The target was an LprI-like (lysozyme inhibitor) N-terminal domain-containing protein from Alphaproteobacteria.

Target sequence: MFALILVGSLLASSQVKPSSQAEVRDICSLQNFSQVAFGNCLKAYVGESATRLATAERDAVARIENWDEDVRYRAQARGALATSNAEFLRFRARECGFASALAGGSIGTAREHWQLACVYELNISRAASLDGFVAGLPQRGS

Starting nanobody, numbered sequentially along the chain: EVQLVESGGGLVQAGGSLRLSCVASGIIFGLNDMAWYRQPPGNERDWVATIIDDLTFYADSVKGRFTVSRDNAKNTLYLQMNSLEPEDTATYYCWDLQRRIWGQGTLVTVSS

Predicted structure:
């Protein structure tokens, strides 16, 4: 069950969007008292962060394609972005595997929760970085 | 445009095995965050398995029998299904968590 059944719909108006592993774990602990409910909350945040990342990736492509620059340099930027996106996924897997390993001999669900929170944070941080990289590109017709 | 195409479905006897494939095409940077769902005849689509990086999660009804994996070099997601039961009869779909797109589905029929 991936949907948060009981938590987010009643009192969500005052919650600040988490930006770190600790913050997403803290938010998910507020009304998710079982390990299963806590894990499902983390999975839901990961899903939202994945969508945020995909949006940033699409926006970055669009801004590079509309960049007021010679087609040769736009093509180079597109290629560099594609490589960077692929390497980000490799880095995320390794980094969050490392974060999970620091749970040591803890029960497997604790390791999974650490890894999920790490994936969330890295997705949010990457999305913001991509937005920042392309925000200032001069656009055609502007 | 990203597209997902499942294959590997078919008719199999109870106790048998199948491996499903989901091939991604178009502009894609990896199949790191993917899921399998299934829709039994006349029923709603049910979650089967999720893979996020190296983490795998399974519905209780398939734990120990099904294994999700991927090969990013081939842009392919896999579902290995062992010890199949008639209750596993369904159309199986892959789902991309990041892009929120479905494949077209592949039918699995398990006969007794």
């Amino acid at each position: 069950m991936f949907a948060l059944i009981l938590v987010g719909s009643l009192l969500a108006s005052s919650q600040v969007k988490p930006s770190s592993q600790a913050e997403v774990r803290d938010i998910c602990s507020l009304q998710n008292f079982s390990q299963v409910a806590f894990g499902n909350c983390l999975k839901a945040y990961v899903g939202e962060s994945a969508t945020r990342l995909a949006t940033a990736e699409r926006d970055a492509v669009a801004r590079i394609e509309n960049w007021d620059e010679d087609v040769r340099y736009r093509a180079q930027a597109r290629g560099a972005l594609a490589t960077s996106n692929a390497e980000f996924l490799r880095f995320r897997a390794r980094e969050c595997g490392f974060a999970s390993a620091l749970a040591g001999g803890s029960i497997g669900t604790a390791r999974e929760h650490w890894q999920l929170a790490c994936v969330y944070e890295l997705n949010i941080s990457r999305a913001a970085s991509l937005d920042g990289f392309v925000a200032g590109l001069p656009q055609r017709g502007s | 445009e990203v597209q997902l195409v499942e294959s590997g479905g078919g008719l199999v006897q109870a106790g048998g095995s199948l491996r499903l494939s989901c091939v991604a095409s178009g502009i894609i940077f990896g199949l790191n965050d993917m899921a399998w769902y299934r829709q039994p005849p006349g029923n709603e689509r049910d979650w089967v398995a999720t893979i996020i990086d190296d983490l795998t999660f399974y519905a209780d009804s398939v734990k120990g029998r099904f294994t999700v994996s991927r090969d990013n070099a081939k842009n392919t997601l896999y579902l290995q299904m062992n010890s199949l039961e008639p209750e596993d009869t369904a159309t199986y779909y892959c789902w991309d968590l990041q892009r929120r797109i479905w494949g077209q589905g592949t039918l699995v029929t398990v006969s007794s």

All structures and effects on binding described here were computed, so they are plausible estimates rather than measurements.

The first step made the replacement p.Gly30Pro in the binder's CDR1, where the glycine only grazed target Leu89. The mutation was predicted to compromise affinity, and the starting design remained the baseline, the best design so far. The variant could not be placed reliably on the target. Proline restricts the backbone far more than glycine does, so it may have disallowed a loop shape needed for docking.

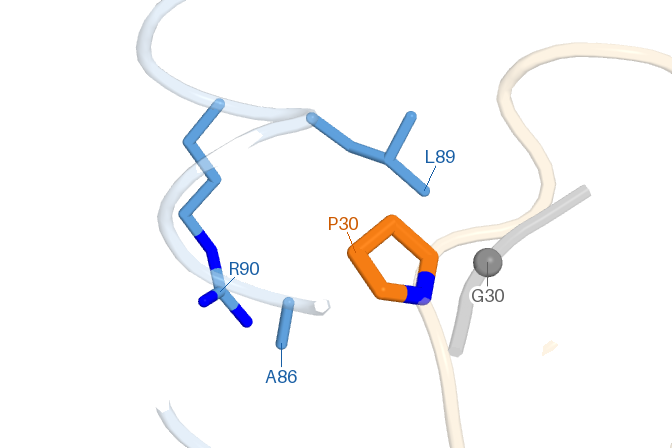
Close-up of p.Gly30Pro, with the old residue in gray, the new side chain in orange and target residues Ala86, Leu89 and Arg90 in blue. The close-ups each come from a single predicted structure, whose polar contacts are dashed; the discussion ignores those that don't recur across predictions.

The next step, p.Asp53Trp, changed a CDR2 aspartate that formed a salt bridge with target Arg92 and rested against target Ala93. Following this replacement, the modelled complex was much less stable, and the baseline was kept. No dependable binding arrangement emerged. Tryptophan removed the negative charge and added a large ring system, and either change could have disrupted the fit beside the arginine.

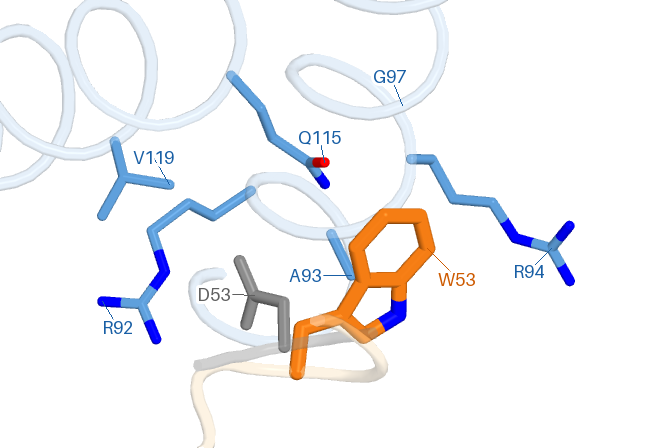
Close-up of p.Asp53Trp with target residues including Arg92, Ala93, Gln115 and Val119.

In CDR1, p.Phe29Tyr added a hydroxyl to a ring that lay against target Ala82 and Asn85. Edited in this way, the binder was expected to bind more strongly, and it became the baseline. The tyrosine now lay against target Ala86, while binder Gln98 gained a contact with target Leu53. The benefit may have come from a small reseating of the binder, since the new contacts showed no specific role for the hydroxyl.

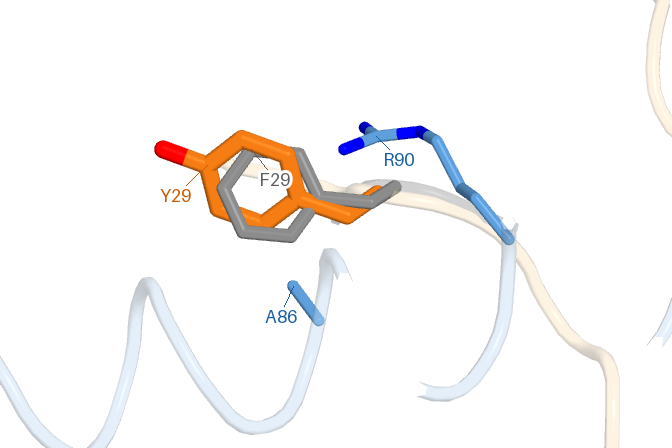
Close-up of p.Phe29Tyr with target Ala86 and Arg90, the old binder superimposed on the new pose.

The replacement p.Arg100Tyr altered a CDR3 arginine that, in the new baseline, leaned against target Arg58 and brought like charges close together. Its predicted effect on binding was strongly unfavorable, and it was discarded. The position of the binder became uncertain. Removing a repulsive charge was evidently not enough, perhaps because a rigid aromatic ring could not adapt to the site as the flexible arginine had.

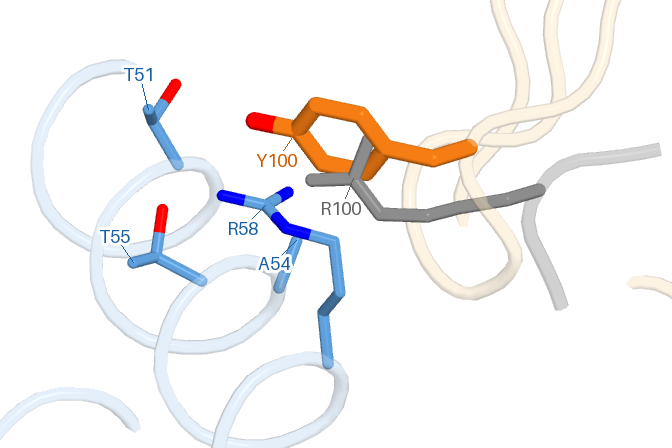
Close-up of p.Arg100Tyr with target Thr51, Ala54, Thr55 and Arg58.

Also in CDR3, p.Gln98Asn removed one methylene group from a side chain that touched target Leu53. The model indicated improved binding, and the replacement was carried forward alongside Tyr29. The asparagine formed a hydrogen bond with target Glu57 and fitted against both that residue and target Leu89. In CDR2, binder Asp54 also regained a hydrogen bond to target Gln115 that had been present in the starting design. The shorter side chain probably held its amide at a better distance from the glutamate.

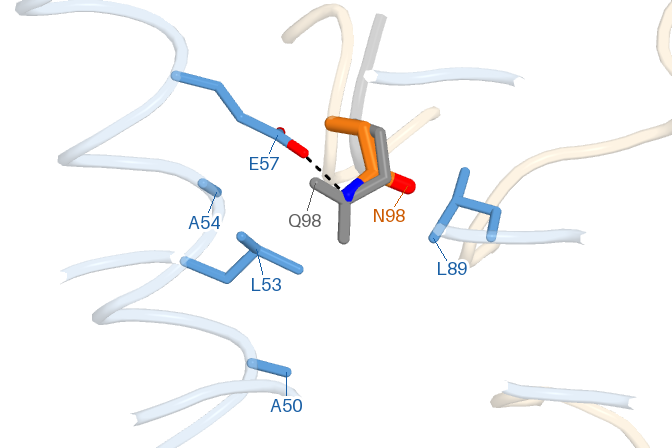
Close-up of p.Gln98Asn with target residues including Leu53, Glu57 and Leu89.

The next step, p.Asp53Glu, lengthened the CDR2 side chain that paired with target Arg92 and touched target Ala93. Binding was evaluated for this replacement, which was predicted to hurt it severely, so Asp53 stayed. As with tryptophan, no reliable docked structure was obtained. Glutamate preserved the charge, so charge alone did not account for the preference. Both substitutes were larger than aspartate, suggesting that the site called for a short acidic side chain.

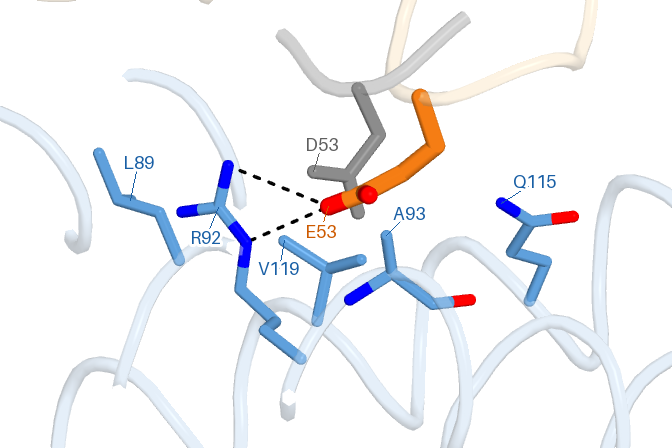
Close-up of p.Asp53Glu with target residues including Leu89, Arg92 and Ala93.

With p.Arg100Asp, the charge was reversed on the CDR3 residue that still sat against the similarly charged target Arg58. The mutation boosted predicted affinity and joined Tyr29 and Asn98 in the baseline. The aspartate stayed in contact with Arg58 and formed a salt bridge with it. The likely explanation was that repulsion had become attraction, without the bulk that tyrosine had introduced at the same position.

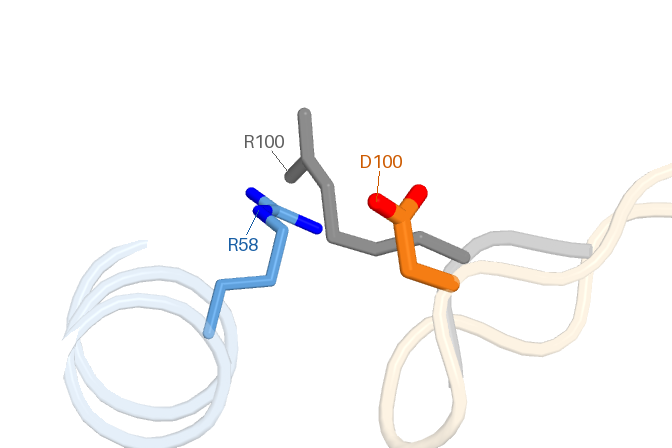
Close-up of p.Arg100Asp with target Arg58.

The replacement p.Asp54Thr changed the CDR2 residue that was hydrogen bonded to target Gln115. Afterward, the computed complex was about equally stable, and the baseline retained its aspartate. Threonine preserved the hydrogen bond, and the neighboring binder residue Leu55 picked up a contact with target Val119. Because glutamine is uncharged, a small polar partner seemed to be sufficient here, in contrast to the acidic partners favored by target Arg58 and Arg92.

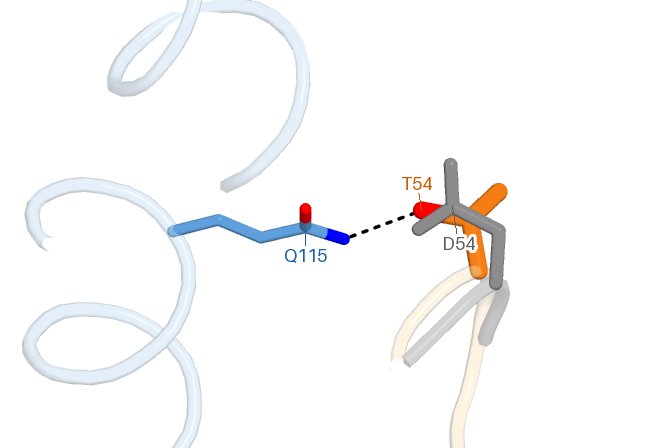
Close-up of p.Asp54Thr with target Gln115.

The next step was p.Leu31Asn, at a CDR1 leucine that made only marginal contact with target Leu89. With this replacement, the binder was expected to bind much less strongly, and the baseline stood. The variant had no well-defined placement on the target. The loss of such a faint contact did not explain the size of the effect. The leucine may instead have supported the shape of its own loop, a role that a polar amide could not fill.

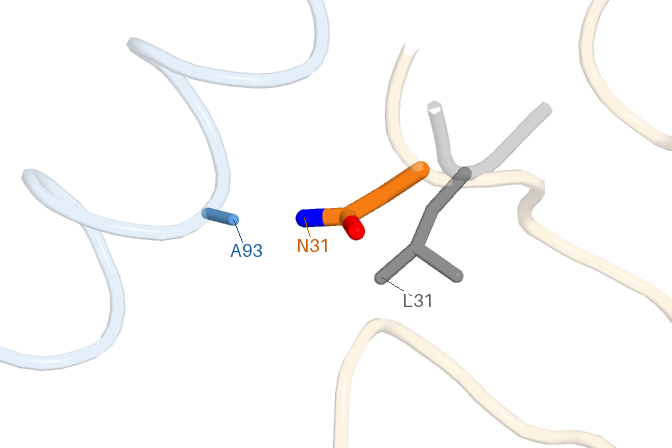
Close-up of p.Leu31Asn with target Ala93.

In CDR3, p.Asp100Ser exchanged the aspartate that lay against target Arg58, and formed a salt bridge with it, for a small neutral residue. The computed effect was unfavorable for binding, so Asp100 was retained. Serine still touched Arg58 and made a hydrogen bond to it, and binder Thr50 gained a contact with target Leu4. These interactions apparently did not make up for the lost charge pair. Taken together, the variants at position 100 suggested that a compact side chain could fit, and that a negative one suited the arginine best.

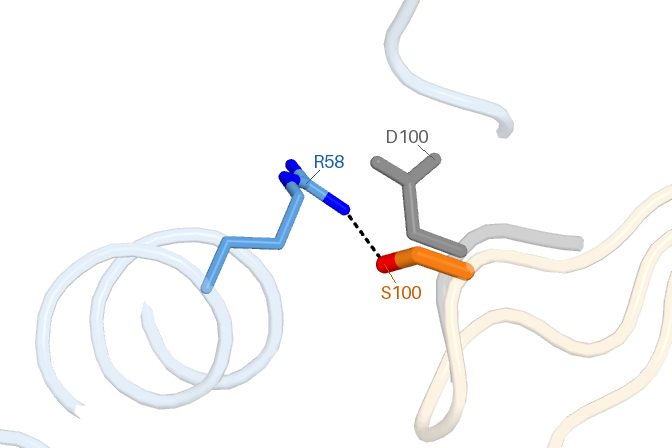
Close-up of p.Asp100Ser with target Arg58.

The replacement p.Phe57Arg changed a CDR2 ring that nestled against target Lys43, Val46 and Leu116. The model indicated greatly impaired binding, and the phenylalanine was kept. No trustworthy arrangement of the complex was found. Valine, leucine and the hydrocarbon stem of lysine offer a largely nonpolar surface that suits an aromatic ring. Arginine probably covered this surface poorly, and it may also have been repelled by the charge of Lys43.

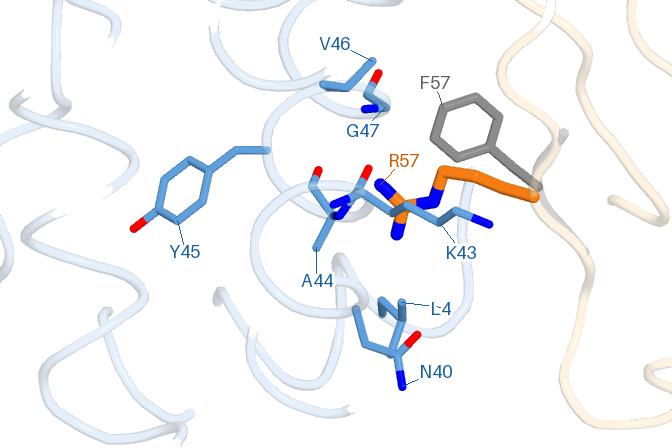
Close-up of p.Phe57Arg with target residues including Lys43 and Val46, the variant superimposed on the earlier design's pose.

The next step, p.Tyr29Phe, restored the original CDR1 residue in a baseline where the tyrosine had no consistent contact with the target. On evaluation, the replacement was predicted neither to help nor to hurt binding appreciably, and Tyr29 remained. The phenylalanine rested against target Ala86. The earlier advantage of tyrosine was therefore not apparent once Asn98 and Asp100 were present. The contacts did not explain this, but the comparison suggested that the value of the hydroxyl depended on the rest of the design.

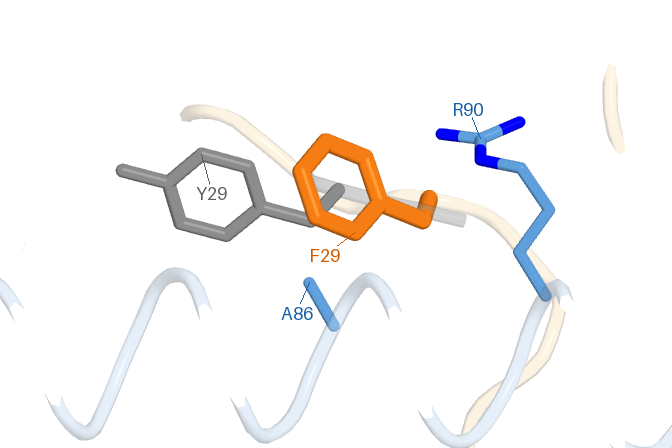
Close-up of p.Tyr29Phe with target Ala86 and Arg90.

Further along CDR1, p.Asn32Phe put an aromatic ring in place of an amide that just brushed target Leu89. The mutation was predicted to boost affinity, and it entered the baseline with Tyr29, Asn98 and Asp100. The ring lay across target Ala86, Leu89 and Arg90, and binder Tyr29 gained a contact with target Ala82. Residues three or four positions apart share a face of a helix, and here the small alanine left room beside the leucine and the arginine's stem. Phenylalanine probably buried nonpolar surface that asparagine had left largely unused.

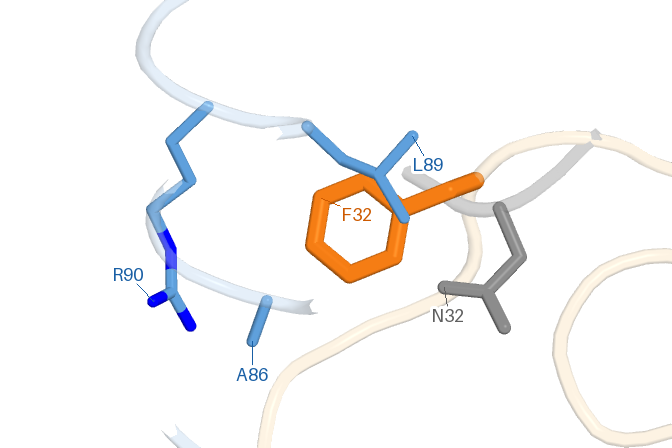
Close-up of p.Asn32Phe with target Ala86, Leu89 and Arg90.

The replacement p.Asp33Asn neutralized a CDR1 residue that, like binder Asp53, formed a salt bridge with target Arg92. Following this change, the complex was predicted to be much less stable, and the baseline was unchanged. Asparagine still made a hydrogen bond to Arg92, but the binder shifted on the target. Binder Phe32 gained contact with target Ala93 and lost it with target Ala86, while binder Tyr29 lost both its contact with target Ala82 and a backbone hydrogen bond to target Arg90. Since asparagine and aspartate are nearly the same shape, the charge was probably what had held the loop in register.

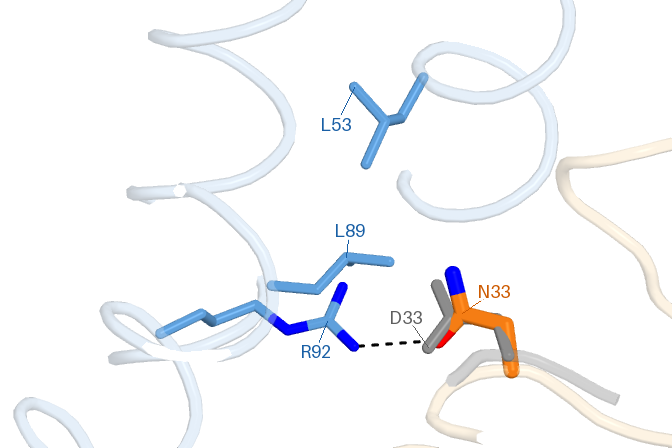
Close-up of p.Asp33Asn with target Leu53, Leu89 and Arg92.

In CDR2, p.Leu55Thr changed a leucine that sat against target Glu112, Gln115 and Leu116. So edited, the binder was expected to bind far less strongly, and the replacement was not adopted. Threonine touched target Lys43 and Leu116 but no longer reached Glu112 or Gln115. The hydrogen bond from binder Asp54 to target Gln115 also disappeared, as did the contacts of binder Phe57 with target Val46 and binder Phe32 with target Ala86. The shorter, more polar side chain probably filled the site poorly and loosened the surrounding interface.

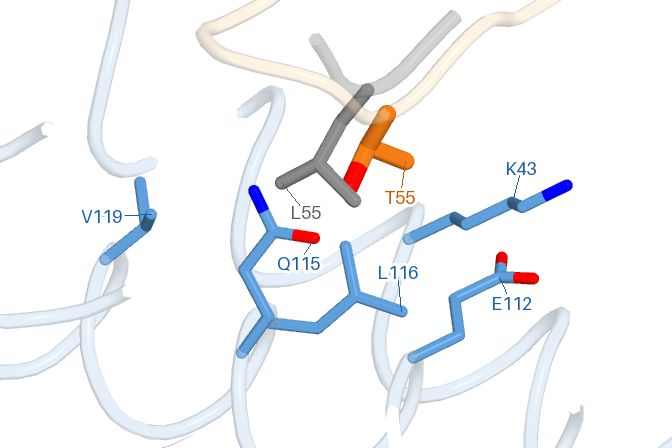
Close-up of p.Leu55Thr with target residues including Lys43, Glu112, Gln115 and Leu116.

The replacement p.Leu55Val put a shorter nonpolar residue in place of the same leucine, against target Glu112, Gln115 and Leu116. Its modelled effect on binding was strongly unfavorable, and Leu55 stayed. The variant could not be docked with any certainty. Valine resembles threonine in shape but lacks the hydroxyl, so polarity alone could not explain both results. Each is shorter than leucine and branches next to the backbone, which suggested that the site required leucine's reach and shape.

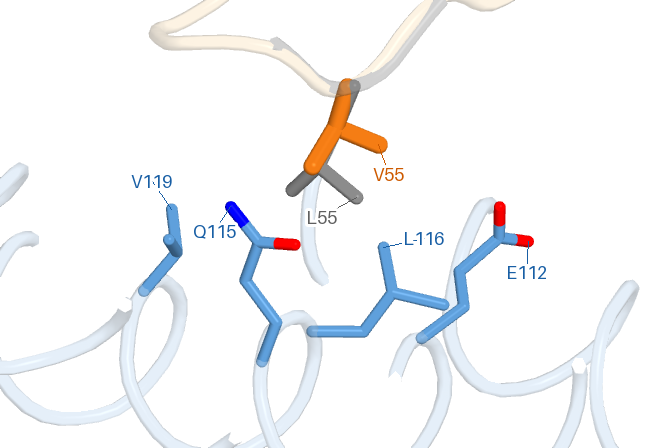
Close-up of p.Leu55Val with target Glu112, Gln115, Leu116 and Val119, the variant superimposed on the earlier design's pose.

The best design overall combined p.Phe29Tyr, p.Asn32Phe, p.Gln98Asn and p.Arg100Asp. It was predicted to bind far better than the starting nanobody, and its interface was modelled with confidence.

Final sequence: EVQLVESGGGLVQAGGSLRLSCVASGIIYGLFDMAWYRQPPGNERDWVATIIDDLTFYADSVKGRFTVSRDNAKNTLYLQMNSLEPEDTATYYCWDLNRDIWGQGTLVTVSS

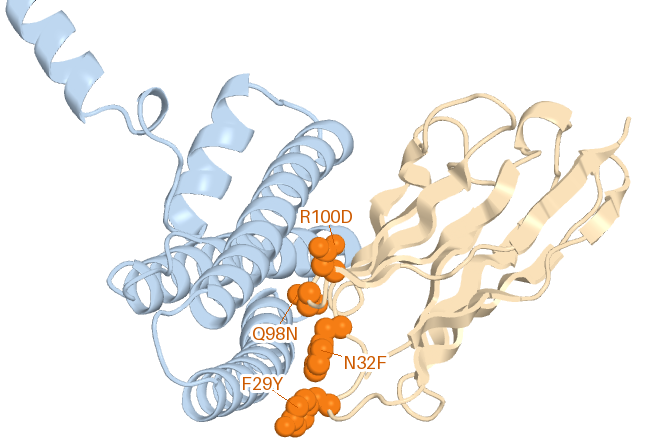
The whole final complex, with the target in pale blue, the binder in pale orange and the side chains that differ from the start as orange spheres.

Against this helical site, the predictions favored short acidic side chains facing the target's arginines: binder Asp33 and Asp53 at Arg92, and binder Asp100 at Arg58. They also favored nonpolar side chains large enough to cover the helix faces: binder Phe32 over target Ala86, Leu89 and Arg90, binder Leu55 against target Glu112, Gln115 and Leu116, and binder Phe57 against target Lys43, Val46 and Leu116. A short amide at binder position 98 suited target Glu57. Position 54 accepted aspartate or threonine as a partner for target Gln115, and position 29 accepted either aromatic residue tried, although the final tyrosine also made a hydrogen bond to target Thr83.

The predictions disfavored neutralizing the aspartates at binder positions 33 and 100, enlarging residue 53, shortening residue 55, and placing a positive charge at 57 or an arginine or tyrosine at 100. They also favored leaving binder Gly30 and Leu31 in place, since changing either was costly despite how little they touched the target.